# An antibody Fv against a DUF2492 family protein

The starting design is an antibody Fv modelled against a DUF2492 family protein from Corallincola. All structures and binding outcomes here are computed, not measured.

Target sequence: MTSIHGHKVLELILSSAPNQSLTELRQLVINNFGADAIYHTCSESDMDLDSLLAFFVARGKVAGDDGALNVDETKICQHH

Starting design: VH: QVQLVQSGAEVKKPGSSVKVSCKASGGSFSKSDFSWVRQAPGQGLEWMGGIILDLGTTNYAQKFQGRVTITADESTSTAYMELSSLRSEDTAVYYCARADSRRPTNVMDVWGQGTTVTVSS VL: QSVLTQPPSVSEAPRQRVTISCSGSSSNIGAFAVNWYQQLPGKAPKLLIYYNNKRASGVSDRFSGSKSGTSASLAISGLQSEDEADYYCAAIEFSTRGSVFGGGTQLTVL

This is the structural model for those sequences.
């Protein structure tokens, strides 16, 4: 099973505009990568979607209110 | 292995302030995030707020906004929580807890021993 | 009133299995991973489960976690007297970007 870099999830959020809810965001990610997908970041592996989203929100990578989510591009990992 | 040692018990009068310290050892201080969680007698755990050290940001529970200040001193590997305008309802055990910065801030894998703060007239 | 709802107490006989439920909403458990903490009498809390179902270092495989929708569950098999403790679920709450805890569940082993 190939692990998906969290950056791809952030790109997906950026492309879907800021008018989505948490529920819509989760469904969008599931539709694109599958319900059982495994994710990683620059420094952590073996994350499910719930864990990845917790990380993004806690570190401010995903911002905005429910129904108007966005990505803070200044907080994206710069080590690509 | 990270350890957290908190300052000793305090007895305070209503209207005053308390500042609790949490000294970290055995790990990289700057790669940790710290939370403060309190527990009133016979009650459950209540998150007060936290600090993300590498971003320099703080986040407070709405209930404590305006009364709580969380800071850190990297030179002493110590996090602090100050609660002002104390009331009898603030009588509780105050815990500091840390998360590895590679994980969400609420994955609190190390806890201090707790600091009892008693607010009485 | 806790943001996350847990039964106040549960009990079960030694060597049996117990589950502790935790109910939330789409802005917390529905979106973000659940952690579980154990608090033995007179002690600080200790992380048991993170990322919904991953055991923390040194935690027995008798403890397991699961999540479905906006509800999570901690299961403890092979109950022992030393499992008597308070158990808390926790998750991120999106509206505050902070942590929220359940009200706690007191486990008694009869």

Numbering is sequential along each chain, and binder residues are marked VH or VL. VL F32 and F94 cover a hydrophobic patch around target L22 and V57. Polar and basic side chains meet an acidic stretch from target E44 to D50, while VH D33 and D54 form salt bridges with target R59. Each step is compared with the reference, the best design so far.

## Step 1: VL F94H + R97S

VL F94 rests against target L22, V57, G64 to D66 and L69, while VL R97 hydrogen-bonds to the target G64 backbone. Versus the reference, the variant is predicted to bind far worse. No reliable pose emerges, but histidine is probably too polar for this patch.

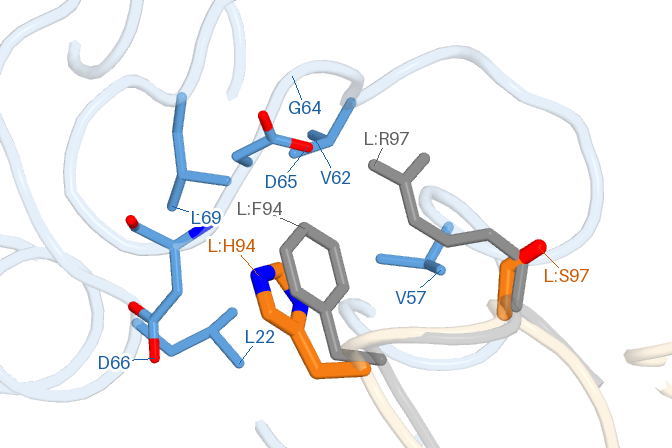
VL F94H + R97S overlaid on the earlier pose near target L22, V57 and G64, with old side chains gray, new ones orange and target residues blue. In every panel, a dashed line is a polar contact in that particular model; the text counts only contacts that most of the models share.

## Step 2: VL N52W

VL N52 hydrogen-bonds to target D48 and D50. Against the reference, the tryptophan variant loses heavily on predicted affinity. Its placement is uncertain; a bulky ring likely cannot reproduce the small amide's bonds to these carboxylates.

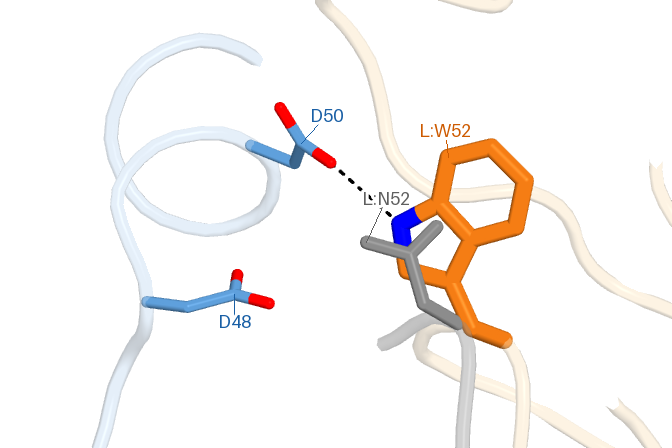
VL N52W beside target D48 and D50.

## Step 3: VH D54Y + VH T105I + VL A31S

VH D54 pairs with target R59, VH T105 touches target A58, and VL A31 meets target L22 and R26. The substitutions severely compromise predicted affinity and leave no dependable pose. Losing the salt bridge may contribute, though no substitution is isolated.

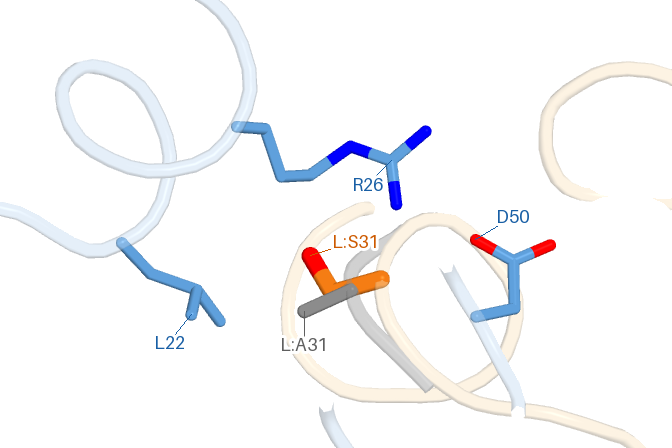
VL A31S near target L22, R26 and D50.

## Step 4: VH D54Q + VH R102H + VL Y51M

VH D54 pairs with target R59, and VH R102 touches target S43. VL Y51 hydrogen-bonds to target E44 and lies against M47 and S51. With these substitutions, computed binding comes out weaker than for the reference. The pose is unresolved, but removing the aspartate's charge and the tyrosine's hydroxyl plausibly costs polar contacts.

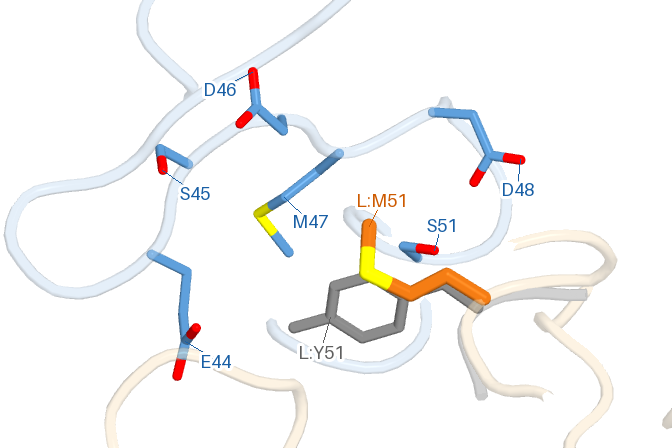
VL Y51M near target E44, M47 and S51.

## Step 5: VL N52E + R97F

VL N52 bonds to target D48 and D50, and VL R97 to target G64. The pair is predicted to bind far worse than the reference, with no settled pose. Glutamate may be repelled by the aspartates, and phenylalanine cannot donate arginine's hydrogen bond.

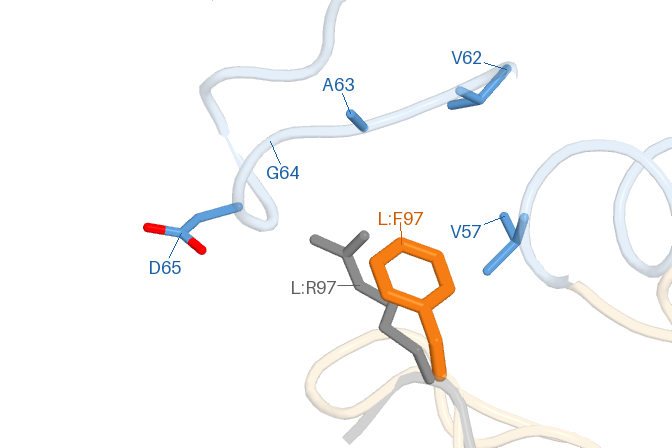
VL R97F overlaid on the earlier pose near target V57 and G64.

## Step 6: VL R97S

VL R97, partner of the target G64 backbone, now changes alone. Against the reference, the variant loses on predicted affinity. Its pose is uncertain, but serine is probably too short to reach that backbone. The larger loss in step 1 suggests that VL F94H adds harm of its own.

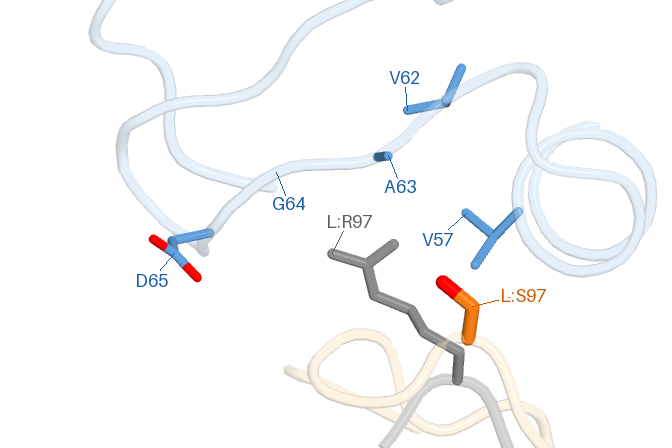
VL R97S beside target V57 and V62 to D65.

## Step 7: VL I92L

VL I92, in CDR-L3, touches target A54. The substitution greatly boosts predicted affinity. Leucine keeps that contact and reaches target V57 and A58, while VL R97 also settles against V57. Moving the side chain's branch outward apparently fits this nonpolar helix face better. The variant becomes the reference.

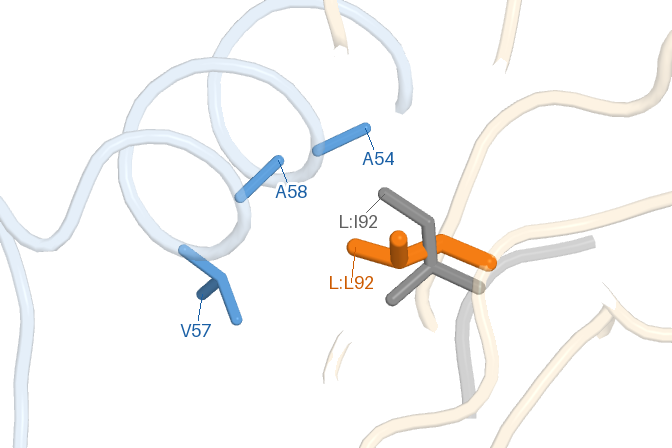
VL I92L beside target A54, V57 and A58.

## Step 8: VH R102Y + VL G30Y

VH R102 lies against target S43, and VL G30 grazes target R26. With both tyrosines, modelled binding comes out far weaker than for the reference. No pose is convincing. The rings may crowd the interface, or the arginine's charge may be missed near the acidic stretch.

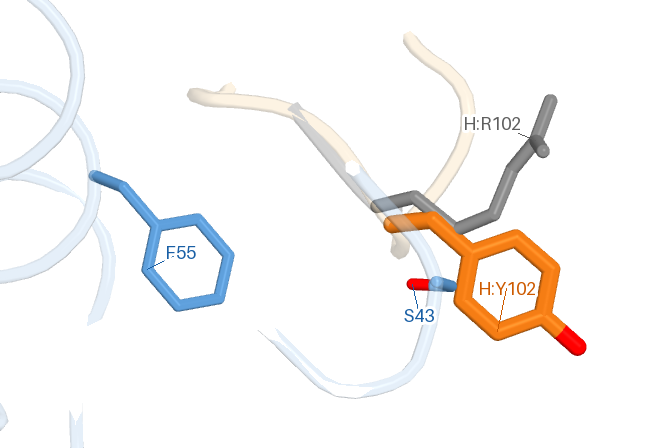
VH R102Y near target S43 and F55.

## Step 9: VL F32Y + F94I

Both phenylalanines contact target L22 and V57; VL F32 also covers target L53 and A54, and VL F94 target D65, D66 and L69. Versus the reference, the variant is expected to bind far worse. It cannot be placed reliably. Burying a hydroxyl and removing a broad ring could each disturb the hydrophobic packing.

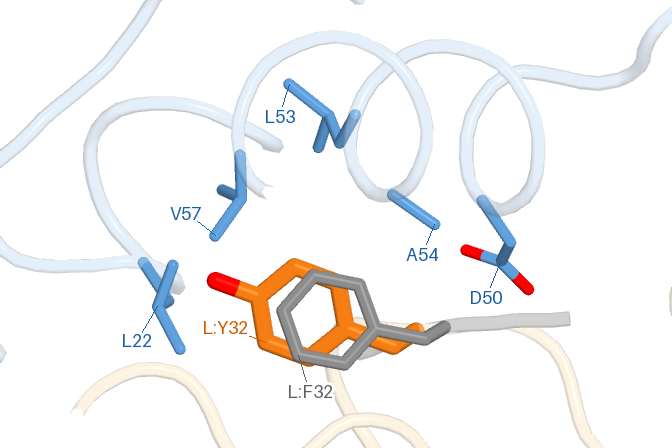
VL F32Y among target L22, L53, A54 and V57.

## Step 10: VH S101A + P104S + T105S

In CDR-H3, VH S101 brushes target F55 and R59, VH P104 covers target A54 and F55, and VH T105 meets target A58. The variant loses to the reference on predicted affinity. VH S104 gives up target F55, and VH S105 only skims the surface. Hydrogen bonds appear, including one from the VH A101 backbone to target R59, but the VL N52 bond to target D50 and the VL K54 salt bridge to target D46 disappear. These losses may outweigh the gains.

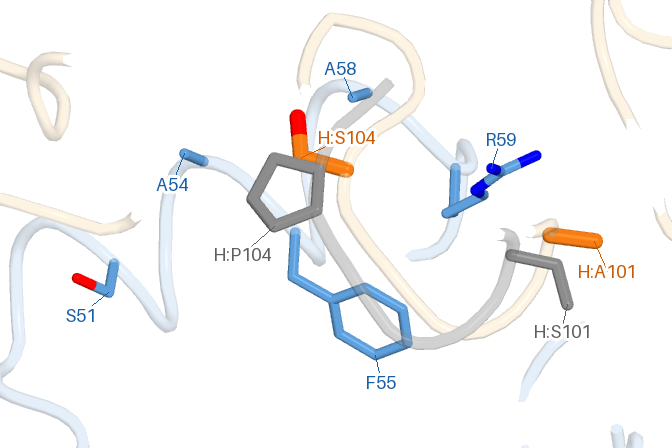
VH P104S + S101A near target A54, F55 and R59.

## Step 11: VH S101G + VH P104T + VL A31S

VH S101 skims target F55 and R59, VH P104 covers target A54 and F55, and the VL A31 backbone bonds to target R26. The substitutions sharply compromise predicted affinity. Threonine preserves proline's contacts, but glycine makes no lasting ones, VL S31 loses the backbone bond, and VH T105 leaves target A58. Looser loops are one possible cause.

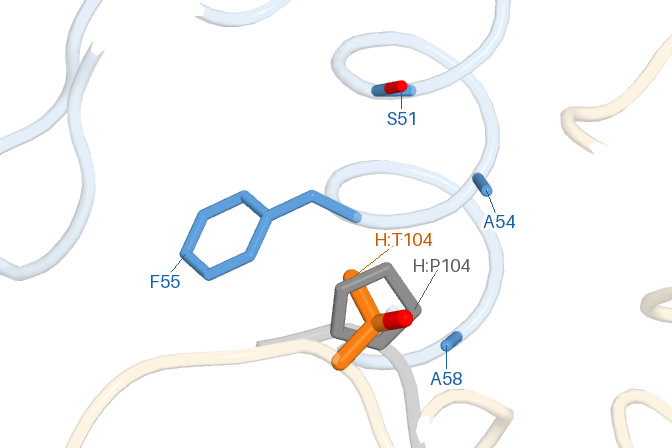
VH P104T near target A54 and F55.

## Step 12: VL G30L + A31V + S99A

VL G30 grazes target R26, the VL A31 backbone bonds to it, and VL S99 makes no stable contact. With these substitutions, predicted binding comes out stronger than for the reference. VL L30 now supplies the backbone bond, and VL V31 nestles against target L22 and R26. VL A99 stays clear, and VL Y51 loses its packing against target E44. Added nonpolar contact plausibly helps, though credit cannot be divided. All three are carried forward.

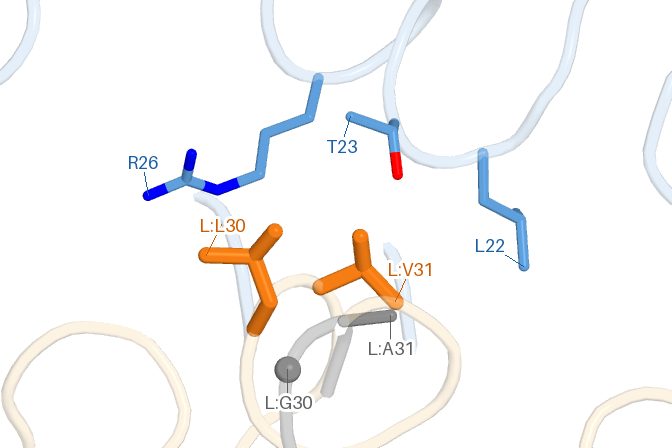
VL A31V + G30L beside target L22, T23 and R26.

## Step 13: VL V34A

VL V34, in CDR-L1, has no persistent target contact. The variant is predicted to bind about as well as the reference. Alanine makes none either, which probably explains the tie, and valine stays.

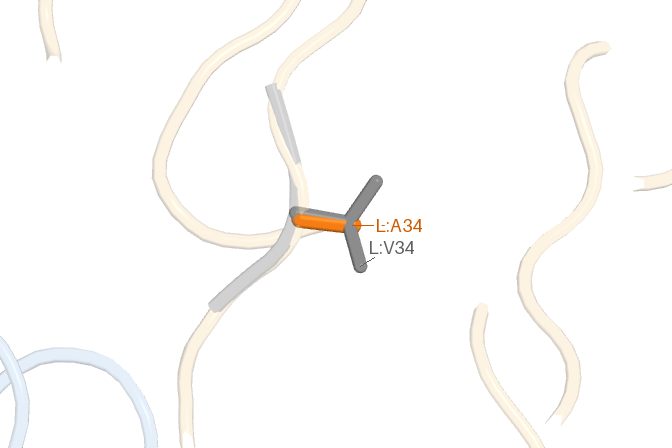
VL V34A, with no target residue close enough to draw.

## Step 14: VH T105S + N106D

VH T105 touches target A58, while VH N106 has no regular target partner. Against the reference, the variant wins on predicted affinity. Serine merely brushes target A58, and aspartate finds no partner. VL Y51 regains packing against target E44, while VH S101 loses a backbone bond to target R59. These contacts do not clearly explain the gain. Both substitutions enter the reference.

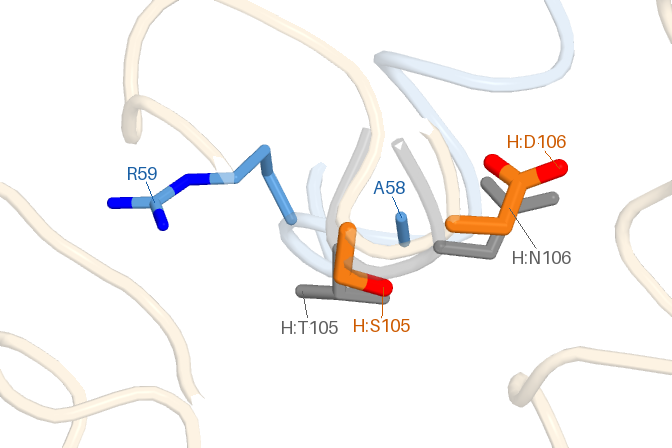
VH T105S + N106D near target A58 and R59.

## Step 15: VH K31S + P104S

VH K31 has no stable target contact, and VH P104 covers target A54 and F55. The substitutions leave predicted affinity about unchanged and are not kept. VH S31 stays clear, and VH S104 retains only target A54. New backbone bonds from VH D100, S101 and R103 to target R59 may offset lost VL contacts with target E44, D46 and A58.

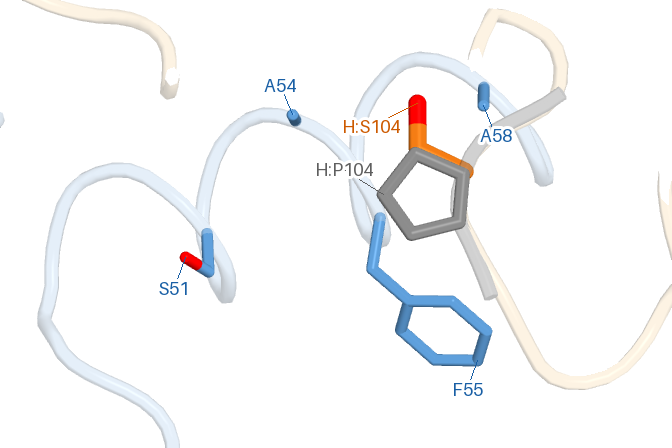
VH P104S near target A54, F55 and A58.

## Step 16: VH P104S

VH P104, over target A54 and F55, now changes alone. Computed binding comes out about equal to the reference, which is retained. Serine loses target F55 but hydrogen-bonds to the target A54 backbone. Bonds gained at target R59 again seem to balance those lost at E44 and D46, implying that VH K31S matters little.

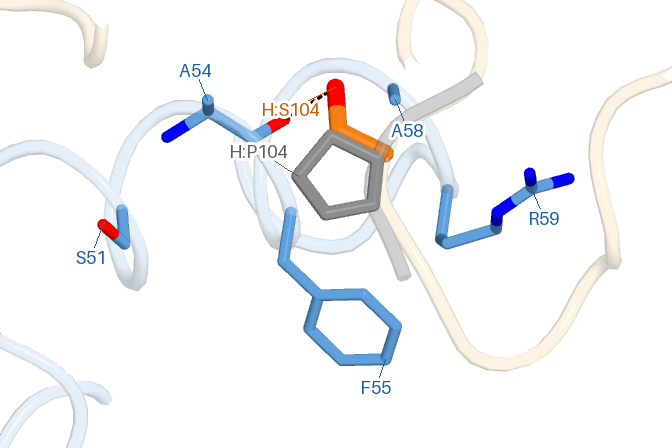
VH P104S near target A54, F55 and R59.

## Step 17: VH S101A

VH S101 lightly contacts target F55 and R59. Versus the reference, the variant is predicted to bind about equally well. Alanine makes the same glancing contacts, so the hydroxyl appears dispensable. The reference stands.

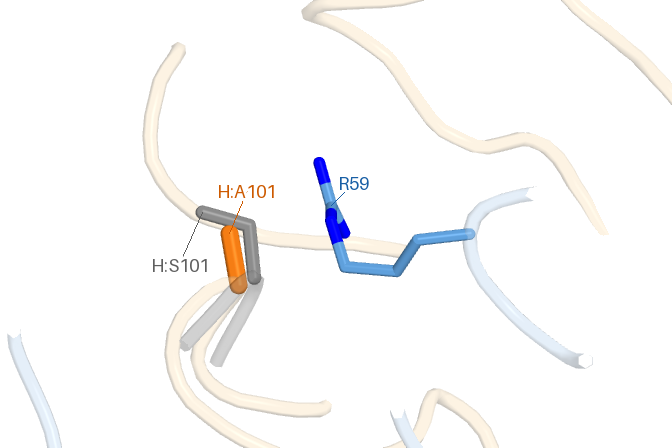
VH S101A beside target R59.

## The final design and what the target favors

The best design comes from step 14 and carries VH T105S + N106D with VL G30L + A31V + I92L + S99A. It is predicted to bind far better than the start, through a confidently modelled interface.

Final design: VH: QVQLVQSGAEVKKPGSSVKVSCKASGGSFSKSDFSWVRQAPGQGLEWMGGIILDLGTTNYAQKFQGRVTITADESTSTAYMELSSLRSEDTAVYYCARADSRRPSDVMDVWGQGTTVTVSS VL: QSVLTQPPSVSEAPRQRVTISCSGSSSNILVFAVNWYQQLPGKAPKLLIYYNNKRASGVSDRFSGSKSGTSASLAISGLQSEDEADYYCAALEFSTRGAVFGGGTQLTVL

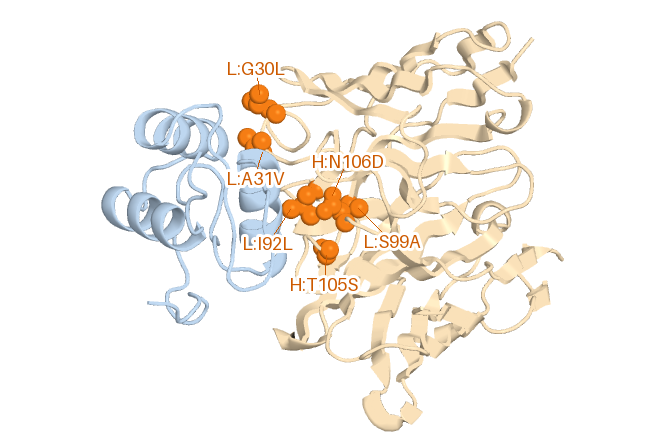
The final complex, with the target pale blue, the binder pale orange and side chains that differ from the start as orange spheres.

The predictions favor close nonpolar packing on target L22, A54, V57 and A58. Leucine at VL 92 is the clearest case, while phenylalanines at VL 32 and 94 and valine at VL 31 draw support from combined substitutions.

Around this patch they favor complementary polar groups. VH R103 and VL Y51, N52, K54 and K67 face the acidic stretch, VH D33 and D54 pair with target R59, and VL R97 reaches the target G64 backbone. Of these, only VL N52 and R97 are probed alone.

Alanine at VH 101 or VL 34 and serine at VH 104 are individually tolerated. The predictions argue against tryptophan at VL 52 and a short side chain at VL 97. With less certainty, they also disfavor negative charge facing the acidic stretch and polar groups within the hydrophobic patch.